# Reading an antibody interface with a HEPN domain protein

Target, a HEPN domain-containing protein from unclassified Roseateles (possibly one domain of it): MSVSSRNLFTLARSLSTSTDEATLRAAISRAYYAAYHRCLDWERQLPRRGSDTGVHGVHACLISRLESPHRHCSPLQAQRSKAIGKQLREQRDRRTFADYSIHGHLPRQFVSAQLTSTADLLKQCDQSNGSPRSGKRRTR

Starting antibody Fv: VH: QVKLQQSGAEFVKAGASVKLSCKTSGYTFTELNIHWVKQSPGQGLEWIGEIYAGKGKTNYNQKFKGKATLTVDKSSSTAYMHLNSLTSEDSAVYYCTSMLNLRVSWGQGTTVTVSS VL: DIELTQSPLSLPVSLGDQASISCTSSQSLQLSDDLALLHWYLQKPGQSPKLLIYTASRRASGVPDRFSGSGSGTDFTLKISRVEAADLGIYFCSQIHQYPWTFGGGTKLEIK

Here is the predicted structure of the unmutated complex.
Amino acid sequence: MSVSSRNLFTLARSLSTSTDEATLRAAISRAYYAAYHRCLDWERQLPRRGSDTGVHGVHACLISRLESPHRHCSPLQAQRSKAIGKQLREQRDRRTFADYSIHGHLPRQFVSAQLTSTADLLKQCDQSNGSPRSGKRRTR
Amino acid sequence: QVKLQQSGAEFVKAGASVKLSCKTSGYTFTELNIHWVKQSPGQGLEWIGEIYAGKGKTNYNQKFKGKATLTVDKSSSTAYMHLNSLTSEDSAVYYCTSMLNLRVSWGQGTTVTVSS
Amino acid sequence: DIELTQSPLSLPVSLGDQASISCTSSQSLQLSDDLALLHWYLQKPGQSPKLLIYTASRRASGVPDRFSGSGSGTDFTLKISRVEAADLGIYFCSQIHQYPWTFGGGTKLEIK
Repeated sequence: MSVSSRNLFTLARSLSTSTDEATLRAAISRAYYAAYHRCLDWERQLPRRGSDTGVHGVHACLISRLESPHRHCSPLQAQRSKAIGKQLREQRDRRTFADYSIHGHLPRQFVSAQLTSTADLLKQCDQSNGSPRSGKRRTR
Repeated sequence: QVKLQQSGAEFVKAGASVKLSCKTSGYTFTELNIHWVKQSPGQGLEWIGEIYAGKGKTNYNQKFKGKATLTVDKSSSTAYMHLNSLTSEDSAVYYCTSMLNLRVSWGQGTTVTVSS
Repeated sequence: DIELTQSPLSLPVSLGDQASISCTSSQSLQLSDDLALLHWYLQKPGQSPKLLIYTASRRASGVPDRFSGSGSGTDFTLKISRVEAADLGIYFCSQIHQYPWTFGGGTKLEIK
């Protein structure tokens, strides 16, 4: 069996209706991974990968590459890449807090912010294929 | 971003109580945690506690349990702090704060002056 | 409680100088390799604290790039590359790593 980014997000939404903090922390984590994997797929459609020089770890590297798009990207691709990277960084920060802040309380705003951000990011990644500059040939 | 507007200065006698307000805008109030911080003269910032505006759940610094009581009014998007049994040691500036995405916003502060 | 110790307590400068302020935590504030839950504020006379740097190194919206934060674990630094009159006031570090939230004692940046 396999899962899609949309399946991970559906799970996150289901978990987000809980009143249990551990379950809500899991919702944030599942939503982040939905966004992370969708961004990996979106990045593969760029003409070149961005820069992750001096960066370690697969999550940090992806964010760095998205925030530092290659010069061969069109102005629109570069703008979208930076916006997606910034959003993914904020989502990762919430996930890191949710997974590792054992001595803290989860800020309640994090659950709704994460779900909204993930939904928006998935939508942005889907729209990239329909742009005039997506790499598909136009006939008119 | 959250904007926080606090009530005006309070001049009260020792032994009295005061209720401070913090009105929020710019975000859904019921999703916020509202924190309160005391700044003593010439000093020192101390976290008093927090309240989750959605359900009214509180978490207090042990130093302020029994002194401060936090409440909310969802219909006005306003958080309140009640300080009881005031002494001169309670004379301070009191701030409300709230956090979005690890960024903390502060109200303008309310000065409480307690006279003997 | 996590104790934050700032140094120096007073930092006299001339306009245009570089300034450096230290904050040391009694416990690690690190959640991940690139996320430490330490913030820097500037408080001007008669005003509330204003967020300058969040999570050790990230500038808040509208903060000039002459402000930079660095450090990890227990040791953090705020630098101002060229001090302007608007930068004078009291600087605080604070942590949100665990309850209760705590604050450094402050560093007064003033004209010598």

The site on the target runs from a helical stretch (R89 to Y100), through a loop (S101 to P107), into another helical stretch (R108 to A113). Antibody residues are marked heavy or light and numbered sequentially along each chain. All structures here are predictions, and every change in binding is computed from them rather than measured. Each design is made from, and compared with, the baseline: the best design so far.

## Heavy R103K

Q: Heavy R103, in CDR-H3, forms a salt bridge with target E90. What happens with lysine?

A: Predicted binding is about the same, and the baseline stays. The lysine keeps the charge but makes no lasting contact, which suggests this bridge contributes little.

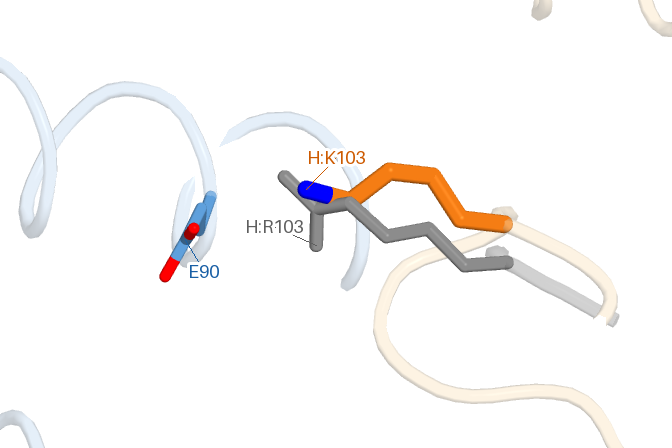
Heavy R103K near target E90, with the old side chain gray, the new one orange and target residues blue. Dashes in these pictures mark polar contacts in a single prediction; only those that persist from model to model count as bonds in the text.

## Light Q98T

Q: Light Q98, in CDR-L3, has no consistent contact with the target. Does threonine change anything?

A: The modelled interaction is essentially unchanged, so the swap is dropped. Threonine does not engage the target either.

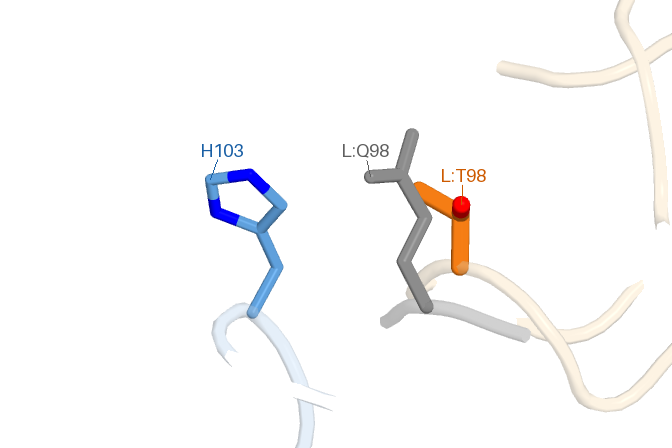
Light Q98T near target H103.

## Heavy L100I

Q: Heavy L100, in CDR-H3, rests against target Q109. How does its isomer isoleucine fare?

A: The swap is predicted to strengthen binding and joins the baseline. Isoleucine keeps that contact, while heavy Y27 gains a hydrogen bond to target Q109. Branching closer to the backbone may help settle the surrounding residues.

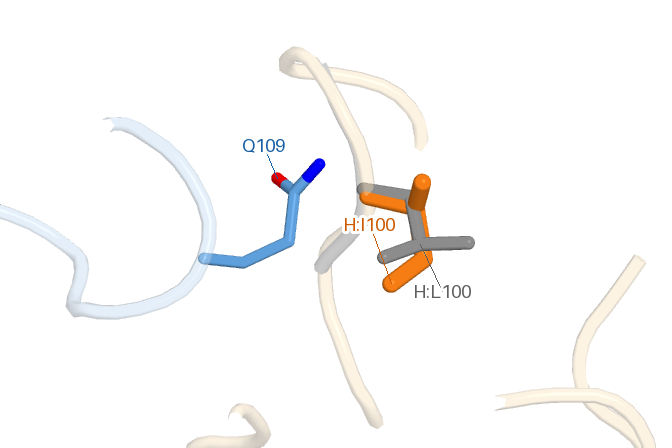
Heavy L100I beside target Q109.

## Heavy Y27N, light S32P and light L35F

Q: Heavy Y27, in CDR-H1, touches and hydrogen-bonds to target Q109. In CDR-L1, light S32 grazes target T96, and light L35 lies against target D93 and T96. What do these swaps do together?

A: The design performs on a par with the baseline in silico and is set aside. Heavy N27 loses the contact, light P32 meets target Y100, and light F35 keeps the leucine's partners. Light D33 gains a salt bridge to target R95, but light D34 loses its bridge to target R92, and light L31 leaves target F97 and S101. Gains and losses may cancel.

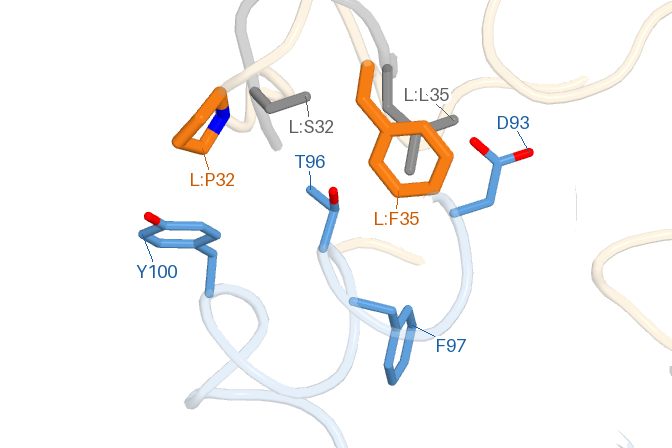
Light L35F and S32P with target D93, T96, F97 and Y100.

## Heavy E31R

Q: Heavy E31, in CDR-H1, hydrogen-bonds to target S112 and pairs backbone to backbone with target Q109. What follows from reversing its charge?

A: Predicted binding is much weaker, and the baseline holds. Arginine merely leans on target S112. The backbone pairing disappears, as do the hydrogen bonds from heavy Y27 and N101 to target Q109, although heavy M99 gains a backbone bond to it and a contact with target F110. The long, positive side chain probably disrupts the network around target Q109.

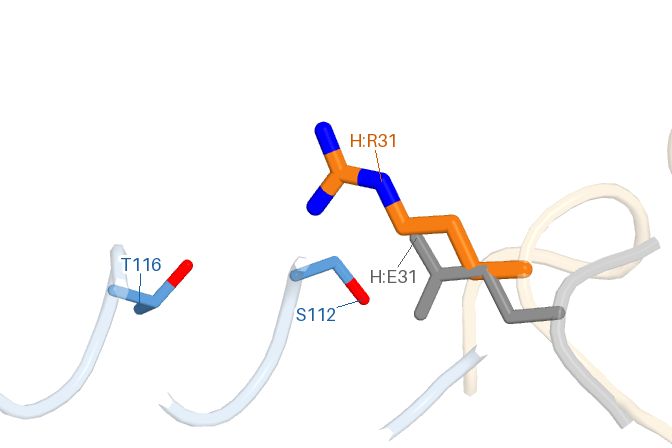
Heavy E31R with target S112 and T116.

## Light L37W

Q: Light L37, in CDR-L1, sits against target F97. What is the effect of tryptophan?

A: The modelled interaction gets far weaker, and the swap is discarded. The antibody cannot be placed reliably on the target, so its new contacts are unknown. The large ring may simply not fit.

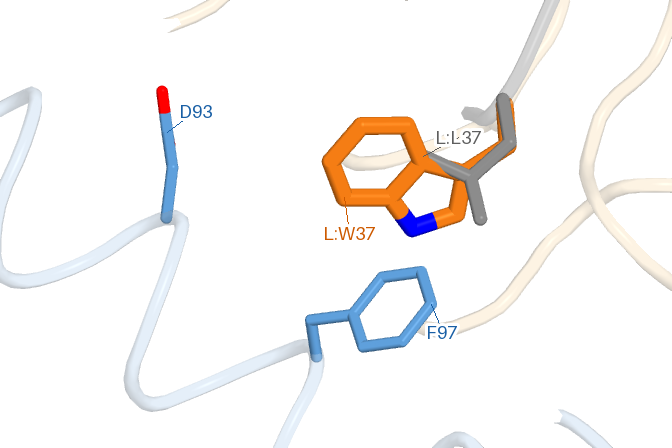
Light L37W laid onto the earlier design's pose, with target D93 and F97.

## Heavy L102F, heavy R103Y and light L35G

Q: Heavy L102, in CDR-H3, touches target D93 and F110, heavy R103 bridges to target E90, and light L35 covers target D93 and T96. How does this combination compare?

A: It underperforms in silico and is not kept. Heavy F102 adds target F97 to its contacts, but heavy Y103 and light G35 lose hold of the target. A hydrogen bond from heavy N101 to target Q109 also goes, as does the contact between light Y99 and target G104. The gap left by glycine is a plausible cost, though no swap can be singled out.

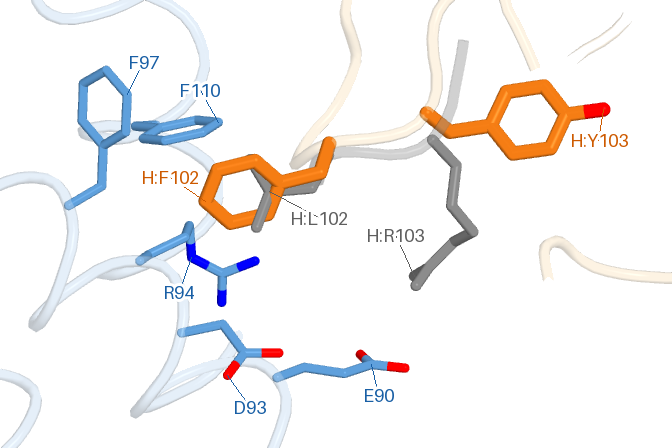
Heavy L102F and R103Y with target E90, D93, R94, F97 and F110.

## Light Y99W

Q: Light Y99, in CDR-L3, lies along G104 and H105 in the target's loop. What does a larger aromatic side chain do?

A: Predicted binding is stronger, and this design becomes the baseline. Tryptophan contacts only target H105. Its broader ring may cover the histidine better, though the contacts alone do not explain the gain.

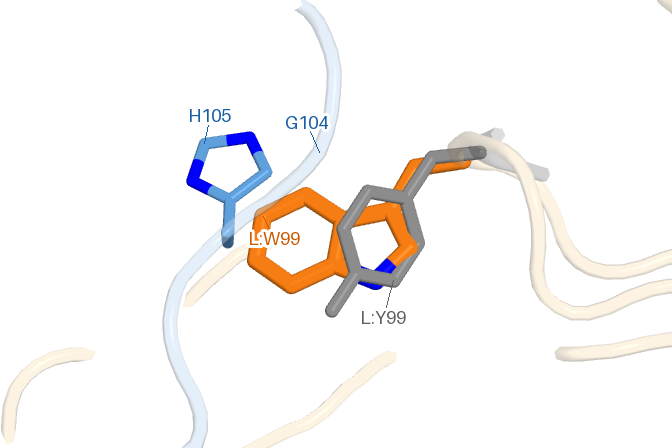
Light Y99W with target G104 and H105.

## Light R58Y

Q: Light R58, in CDR-L2, forms a salt bridge with target D93 but also presses against the like-charged target R89. What happens with neutral tyrosine?

A: This swap is predicted to weaken binding, leaving the baseline in place. Tyrosine touches and hydrogen-bonds to target R89, while heavy L102 meets target D93 and light D34 rests against target R92. The lost salt bridge appears to matter more than these additions and the relief from repulsion.

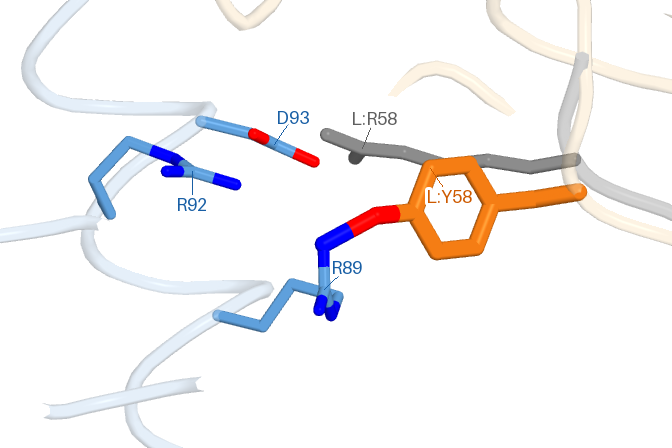
Light R58Y with target R89, R92 and D93.

## Heavy Y52D

Q: Heavy Y52, in CDR-H2, lies against target R108. How does aspartate compare?

A: The modelled interaction holds roughly level, so tyrosine stays. Aspartate keeps the contact and forms a salt bridge, but the positive heavy K55 now also sits against target R108. That repulsion may offset the new attraction.

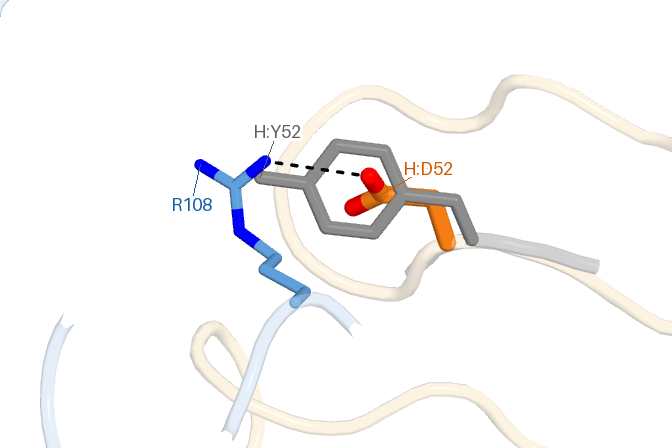
Heavy Y52D beside target R108.

## Heavy N101W, heavy L102W and light W99Y

Q: In CDR-H3, heavy N101 hydrogen-bonds to target R94 and Q109, and heavy L102 touches target F110. Light W99 contacts target H105. What comes of two heavy-chain tryptophans and a return to light Y99?

A: Predicted binding is weaker, and none of the swaps is carried forward. The antibody shifts position: heavy W101 meets target D93, F97 and F110, heavy W102 meets target R94, F110 and A113, and light Y99 stays on target H105. New hydrogen bonds form to target S112 and E90, but the asparagine's are lost, along with those from heavy Y27, E31 and N33 to target Q109 and R108. The added bulk probably displaces this network, and undoing light Y99W may add to the cost.

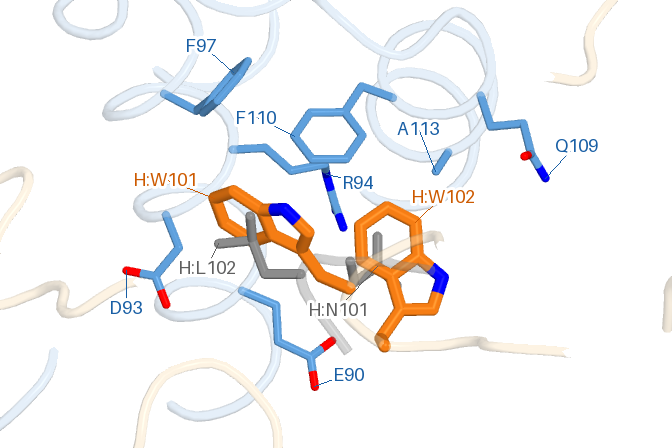
Heavy N101W and L102W with target E90, D93, R94, F97, Q109, F110 and A113.

## Light L37H

Q: Light L37 still sits against target F97. What about histidine, a smaller ring than tryptophan?

A: The design underperforms badly in silico, and leucine remains. Histidine still touches target F97, light L31 picks up target T96, and light R58 comes near the like-charged target R92. These changes hardly explain so large a drop. Taken with the tryptophan result, it suggests a need for a compact, nonpolar side chain.

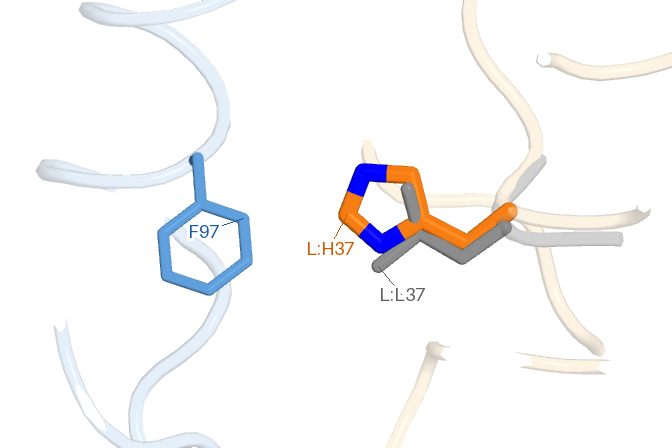
Light L37H beside target F97.

## Heavy E31D, heavy I34M and heavy L102F

Q: Heavy E31 hydrogen-bonds to target Q109 and S112, heavy I34 in CDR-H1 has no regular target contact, and heavy L102 touches target F110. What is the joint effect of these swaps?

A: The modelled interaction gets stronger, and all three enter the baseline. Heavy D31 preserves the hydrogen bonds, heavy M34 stays off the target, and heavy F102 spreads across target D93, R94, F97 and F110. Heavy Y52 gains a hydrogen bond to target R108, while light R58 nears the like-charged target R92. Fuller aromatic packing is a plausible cause, but heavy L102F is never tested alone and also appears in an earlier design that underperforms.

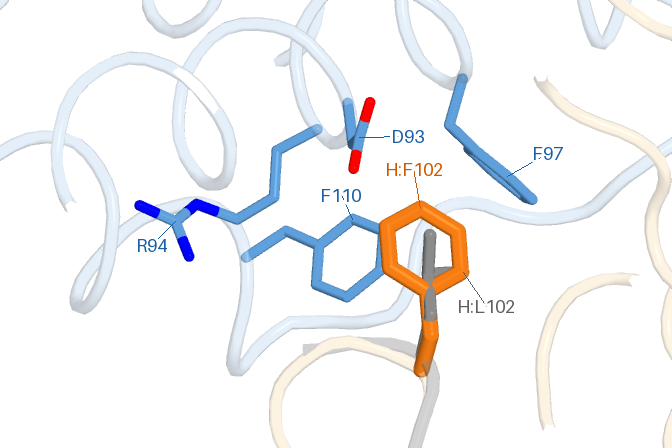
Heavy L102F with target D93, R94, F97 and F110.

## Light L31Q

Q: Light L31, in CDR-L1, nestles against target F97, Y100 and S101. What does polar glutamine do here?

A: The swap is predicted to weaken binding and is dropped. Glutamine hydrogen-bonds to the side chain and backbone of target S101 but leaves both aromatic rings. Heavy R103 also loses its bridge to target E90, and light R58 moves away from target R92. The new bonds probably cannot repay the lost hydrophobic contact.

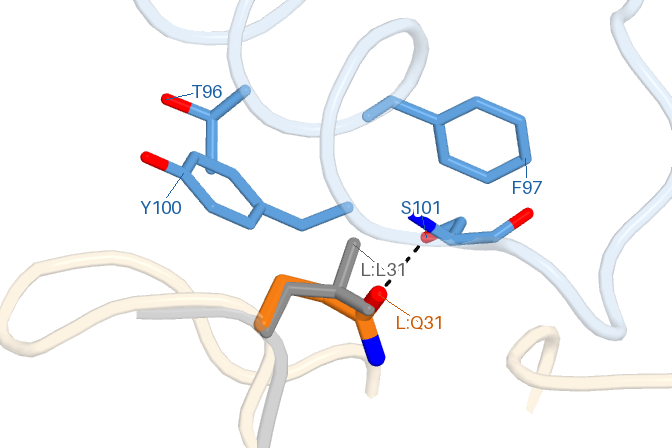
Light L31Q with target T96, F97, Y100 and S101.

## The resulting antibody

The best design carries heavy E31D, I34M, L100I and L102F, plus light Y99W. Its predicted binding is far stronger than that of the starting antibody, and its interface is modelled with confidence.

Final sequence: VH: QVKLQQSGAEFVKAGASVKLSCKTSGYTFTDLNMHWVKQSPGQGLEWIGEIYAGKGKTNYNQKFKGKATLTVDKSSSTAYMHLNSLTSEDSAVYYCTSMINFRVSWGQGTTVTVSS VL: DIELTQSPLSLPVSLGDQASISCTSSQSLQLSDDLALLHWYLQKPGQSPKLLIYTASRRASGVPDRFSGSGSGTDFTLKISRVEAADLGIYFCSQIHQWPWTFGGGTKLEIK

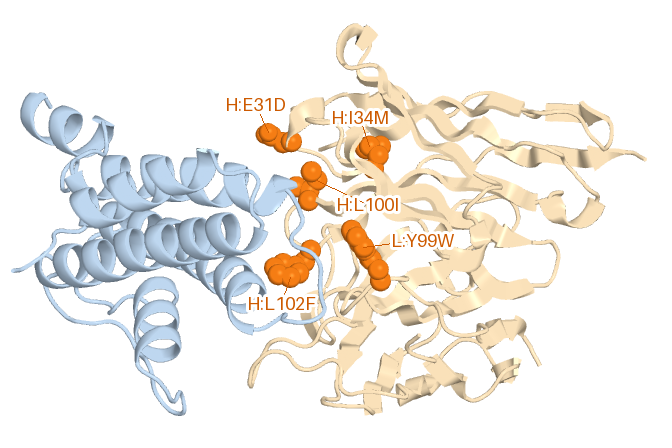
The final complex, with the target pale blue, the antibody pale orange and side chains that differ from the start as orange spheres.

## What this target wants

The predictions favor nonpolar cover for the target's aromatic residues: leucine at light 37 against target F97, leucine at light 31 against target F97 and Y100, and tryptophan at light 99 against target H105. Phenylalanine at heavy 102 appears to suit target F97 and F110, though it is only tested alongside other swaps.

They also favor an intact hydrogen-bond network around target R108, Q109 and S112, with an acidic residue at heavy 31, asparagine at heavy 33 and 101, and isoleucine packed alongside at heavy 100. Among the salt bridges, the one from light R58 to target D93 seems worth keeping, whereas that from heavy R103 to target E90 looks dispensable.

The changes to avoid, by these predictions, are bulky or polar rings at light 37, arginine at heavy 31, glutamine at light 31, tyrosine at light 58 and, less certainly, paired tryptophans at heavy 101 and 102. A new hydrogen bond or salt bridge does not by itself improve predicted binding, so weigh it against what the old side chain provides.